A proline in a loop of the target lies against four hydrophobic side chains of the starting design, an 86-residue minibinder. The target is a LexA repressor DNA-binding domain-containing protein from Sphingomonadales, and the sequence used may be just one domain of it.

Target: MSVSATSRQLDALRFIQGYQEVHGSSPTLTQISEGLDLRSRGGVHRLVTGLEERSLIRRAAAPARSIEICEAVALPRAPDGAPLFSVTPKGISP

Starting binder: PPPPSPEEERRQWIEMLLAVEEELAELEDPRRVQEVIAAVFERLMKEKGISKKLAIKYWNKIMEAVEESNSVDELIERLRKMRAAA

All structures and binding outcomes here come from computation, not measurement.

That proline is target P79, met by binder F41 and M45 on helix 2 and by A55 and I56 on helix 3. The binder's W59 joins them and also reaches target A78 and L84. Elsewhere, the binder loop before helix 2 faces the target's charged R8, D11 and R14. Each mutant is made from the running best, initially the starting design, and only an improvement is carried forward.

## Mutant 1: R32Y+S69D

R32Y+S69D is predicted to be severely damaging. Binder R32 had a salt bridge to target D11 and a hydrogen bond to S7, while binder S69, in another loop, lay against target I92. The changes remove a charge pair and may put a carboxylate beside a hydrophobic group, but the mutant cannot be placed reliably, and neither change can be blamed alone.

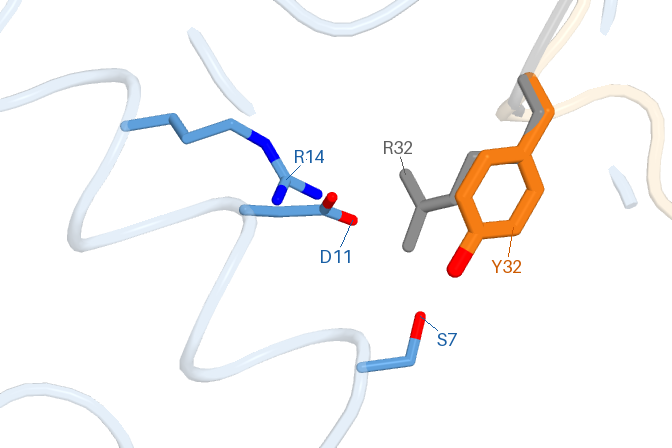
R32Y is overlaid on the earlier pose near target S7, D11 and R14, with the old side chain gray, the new one orange and target residues blue. These views use one predicted model apiece and draw its polar contacts as dashes; some don't hold up in repeat predictions, and the text doesn't count them.

## Mutant 2: A38T+N70T

With A38T+N70T, predicted affinity falls sharply. Binder A38 on helix 2 only grazed target R77 and L84, as loop residue N70 did target G91 and I92. Branched threonine may fit poorly, but such faint contacts do not explain the loss.

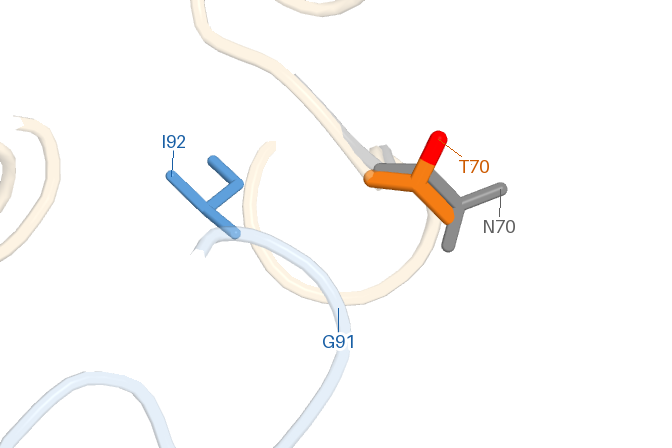
N70T is overlaid on the earlier pose beside target G91 and I92.

## Mutant 3: F41V+L75Y

The modelled interaction gets weaker with F41V+L75Y. Binder F41 rested on target P79, which the shorter valine may fail to reach. L75, on binder helix 4, hardly met target I92, though a tyrosine there could also contribute.

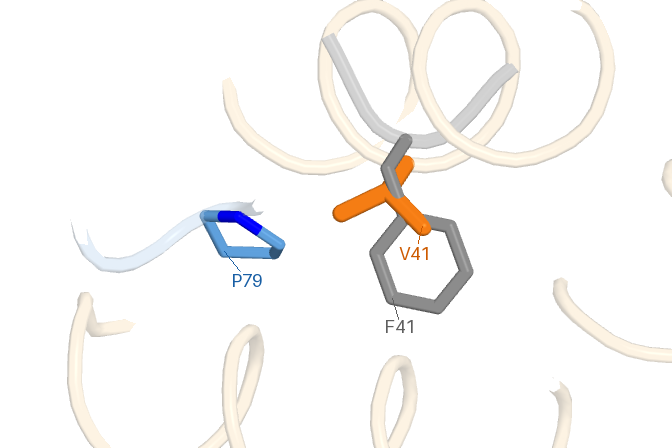
F41V is overlaid on the earlier pose beside target P79.

## Mutant 4: R32Y+E35R

R32Y+E35R is predicted to be advantageous and becomes the running best. Binder Y32 hydrogen-bonds to target D11 and lies against both D11 and V87. On helix 2, R35 keeps the contact E35 had with target P76 and takes over the salt bridge to D11, despite the nearby positive charge of target R14.

R32Y was also in mutant 1, so its effect may depend on its partners. Plausibly, tyrosine is useful here once another residue pairs with the charge of D11, although the absence of S69D could matter too.

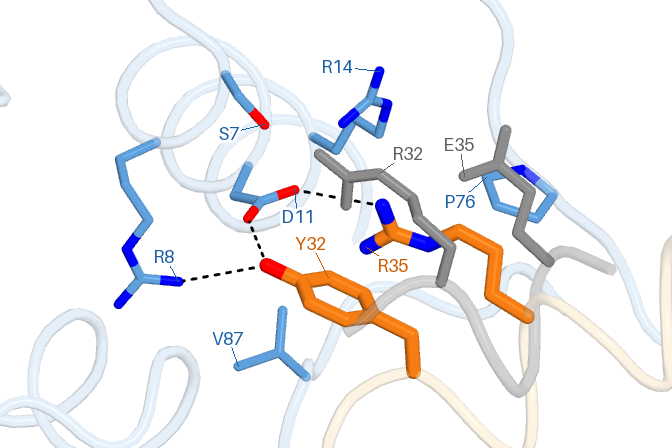
R32Y+E35R is shown with target S7, R8, D11, R14, P76 and V87.

## Mutant 5: R31A+R35K+A55G

The modelled interface deteriorates badly with R31A+R35K+A55G. Alanine removes most of the binder side chain that touched target D37, V87 and P94. Lysine keeps the charge of R35 but may pair differently with target D11, and glycine deletes the methyl group facing target P79. Any of these could be responsible.

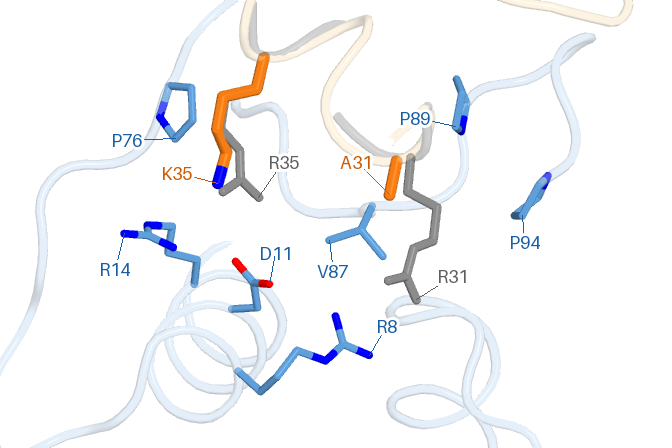
R31A+R35K is overlaid on the earlier pose near target R8, D11, R14, P76 and V87.

## Mutant 6: P30L+E67A+K81E

Predicted affinity rises with P30L+E67A+K81E, and all three changes are kept. Binder L30 sits against target P89, which P30 only brushed. On helix 3, A67 makes a backbone hydrogen bond to target K90, where E67 had scant contact. Position 81, on helix 4, has no lasting contact before or after.

Unchanged residues shift too. Binder Y32 gains a backbone-to-backbone hydrogen bond with target V87, and Q34 moves from target P89 to L84, while binder V33 and K52 let go of target I92 and D80, respectively. The benefit may come from this wider resettling.

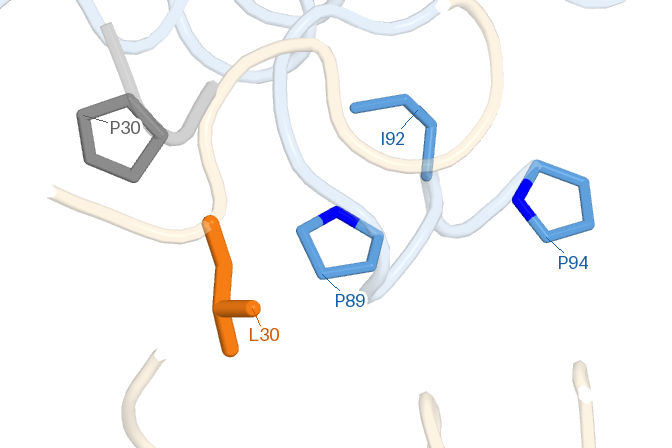
P30L is shown with target P89, I92 and P94.

## Mutant 7: W59Y+A67K

W59Y+A67K makes the modelled interaction much weaker. Binder W59 spanned target A78, P79 and L84, a patch that the smaller tyrosine ring may not cover. Lysine at binder position 67 would also bring a positive charge close to target K90.

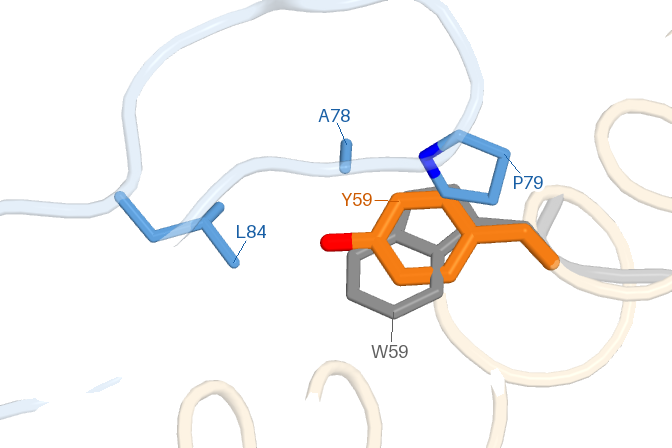
W59Y is overlaid on the earlier pose beside target A78, P79 and L84.

## Mutant 8: A55I+I56H+N70W

A55I+I56H+N70W is predicted to be highly damaging. Binder A55 and I56 both touched target P79, and I56 also reached D80. Extra bulk at 55 and a polar ring at 56 may spoil that fit, while tryptophan greatly enlarges a loop residue that only skimmed target K90.

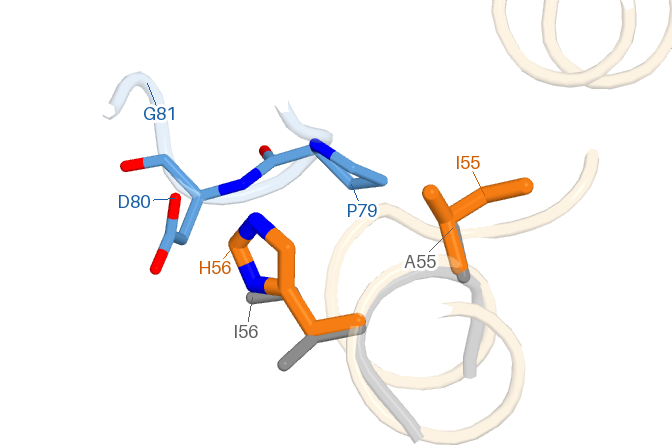
A55I+I56H is overlaid on the earlier pose near target P79, D80 and G81.

## Mutant 9: E42Q+A55V

Predicted affinity falls steeply with E42Q+A55V. Binder E42, on helix 2, made only glancing contact with target R77, but its charge may have helped. Valine at 55 could crowd target P79 and suits a helix less well than alanine does.

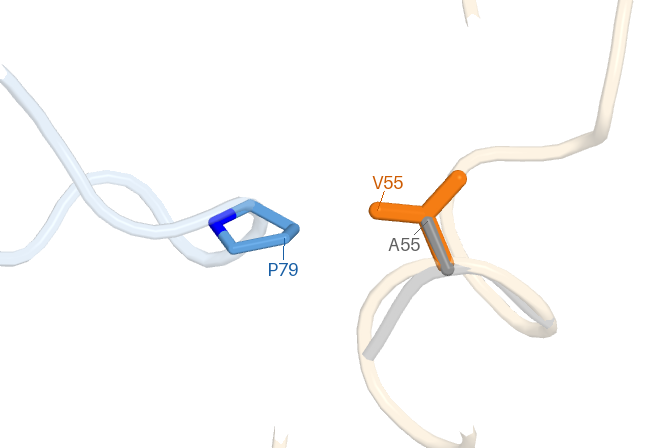
A55V is overlaid on the earlier pose beside target P79.

## Mutant 10: Q34W+I56M+W59R

With Q34W+I56M+W59R, the modelled interface deteriorates greatly. Binder Q34, on helix 2 against target L84, becomes far bulkier. Around target P79, a flexible methionine replaces binder I56 and a charged arginine replaces W59, the latter probably a poor match for a nonpolar patch.

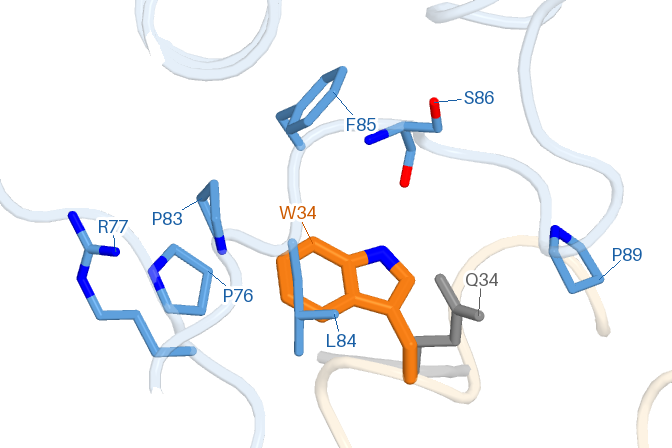
Q34W is overlaid on the earlier pose among target residues including P76, L84, F85 and P89.

## Mutant 11: Q34M+R35E

The modelled interaction gets far weaker with Q34M+R35E. Reversing the charge of binder R35 removes its salt bridge to target D11. The starting design also had glutamate here, but it had R32 to pair with D11, whereas now neither position can. Methionine at 34 may additionally disturb the contact with target L84.

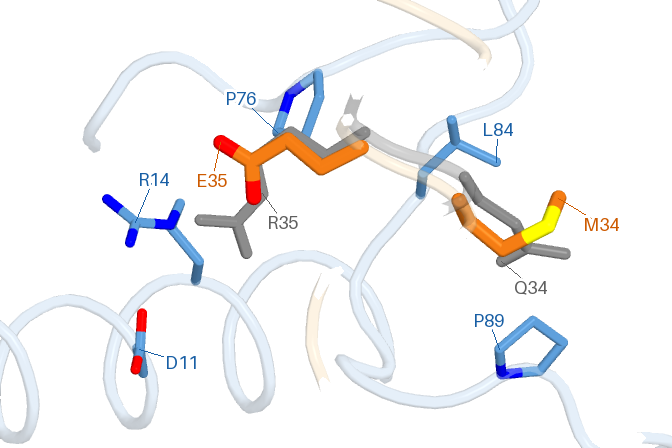
Q34M+R35E is shown with target D11, R14, P76, L84 and P89.

## Mutant 12: I56W+W59L

I56W+W59L causes a large fall in predicted affinity. Both binder positions lay against target P79 and both stay hydrophobic, but the big ring moves by about one helical turn. This suggests that the patch needs a particular shape as well as nonpolar chemistry.

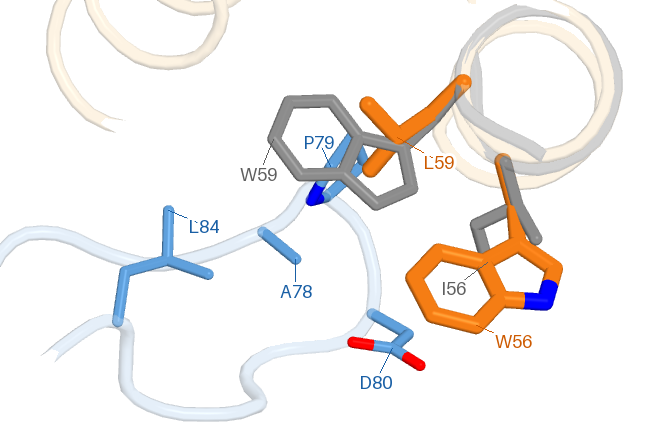
I56W+W59L is overlaid on the earlier pose near target A78, P79, D80 and L84.

## Mutant 13: Y32F+V33M+V66E

Y32F+V33M+V66E is predicted to be very damaging. Phenylalanine lacks the hydroxyl that presumably links binder Y32 to target D11. Binder V33 and V66, on helices 2 and 3, both touched target P89, whose nonpolar ring may accommodate a longer or charged neighbour poorly.

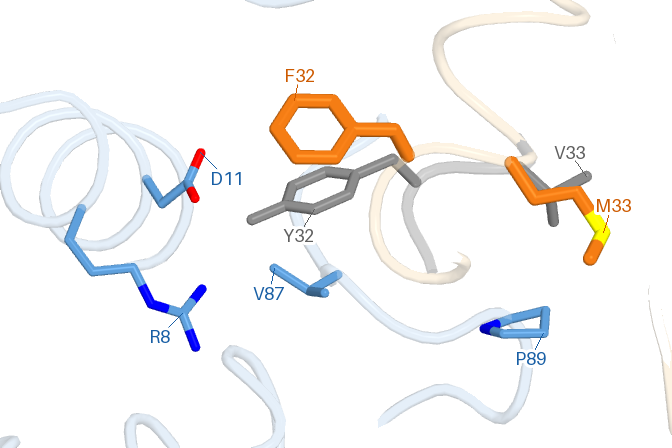
Y32F+V33M is overlaid on the earlier pose near target R8, D11, V87 and P89.

## Mutant 14: G49K+R80K

The modelled interface deteriorates sharply with G49K+R80K. Neither binder residue had a persistent target contact, so the contacts offer no explanation. The loop at G49 may need glycine's backbone freedom, or R80 may support helix 4.

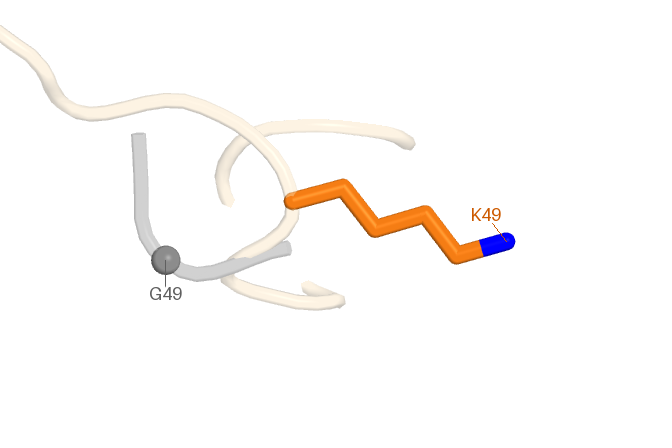
G49K is overlaid on the earlier pose, with no target residue near enough to draw.

## Mutant 15: R31N+V36A

With R31N+V36A the modelled interface improves, giving a new running best. Binder R31 had by now formed a salt bridge with target D37, but it also sat near the positive target R8. Neutral N31 hydrogen-bonds to D37 and still lies against D37 and V87, plausibly keeping the fit without the repulsion.

Position 36, on helix 2, has no steady contact either way but could act indirectly. Binder Q34 regains target P89, while A67 loses its hydrogen bond to target K90.

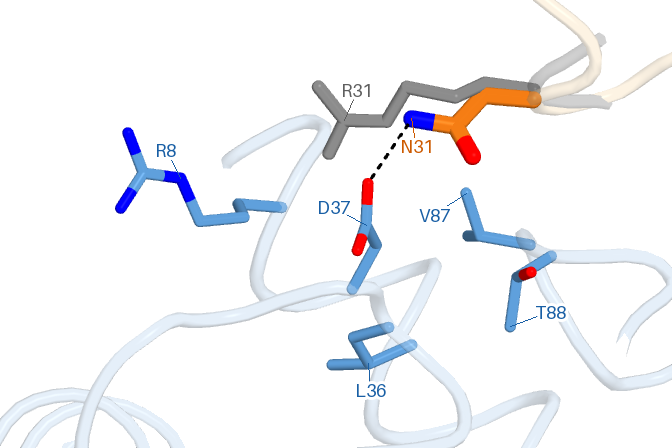
R31N is shown with target R8, L36, D37, V87 and T88.

## Mutant 16: N31V+A55Y+N70E

Predicted affinity falls heavily with N31V+A55Y+N70E. A valine side chain cannot reproduce the hydrogen bond from binder N31 to target D37, and tyrosine at 55 is probably too large beside target P79. Any attraction between binder E70 and target K90, which N70 scarcely reached, fails to compensate.

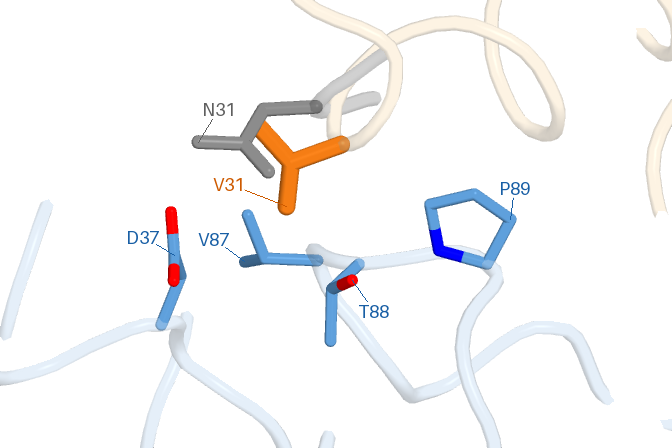
N31V is overlaid on the earlier pose near target D37, V87, T88 and P89.

## What the target wants

The best design overall is mutant 15, which carries P30L+R31N+R32Y+E35R+V36A+E67A+K81E. Its interface is modelled with confidence, and its predicted affinity is far above that of the starting design.

Final binder: PPPPSPEEERRQWIEMLLAVEEELAELEDLNYVQRAIAAVFERLMKEKGISKKLAIKYWNKIMEAVAESNSVDELIERLREMRAAA

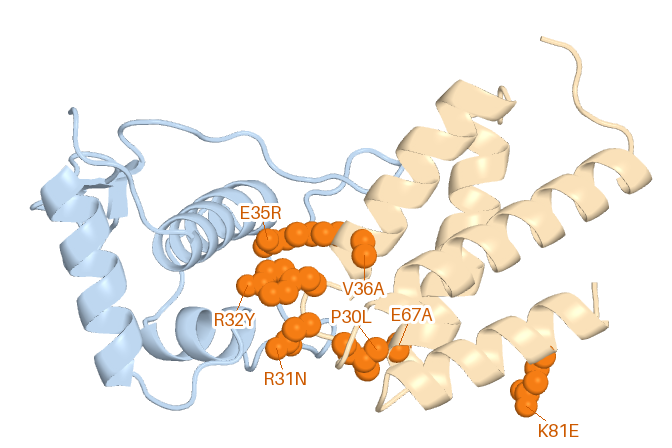
The final complex shows the target in pale blue and the binder in pale orange, with side chains that differ from the start as orange spheres.

The predictions favor close nonpolar packing around two target prolines. At P79, that means aromatic F41 and W59, small A55 and aliphatic I56 on the binder. At P89, it means aliphatic L30, V33 and V66, with Q34 alongside. They also favor polar partners for two target aspartates: a tyrosine at 32 and an arginine at 35 for D11, and a neutral hydrogen-bonding residue at 31 for D37.

The predictions disfavor resizing the side chains around P79, placing charges against either proline, and leaving D11 without a positive partner. Even positions away from the interface call for care. Because every mutant combines changes, these preferences for individual positions remain inferences.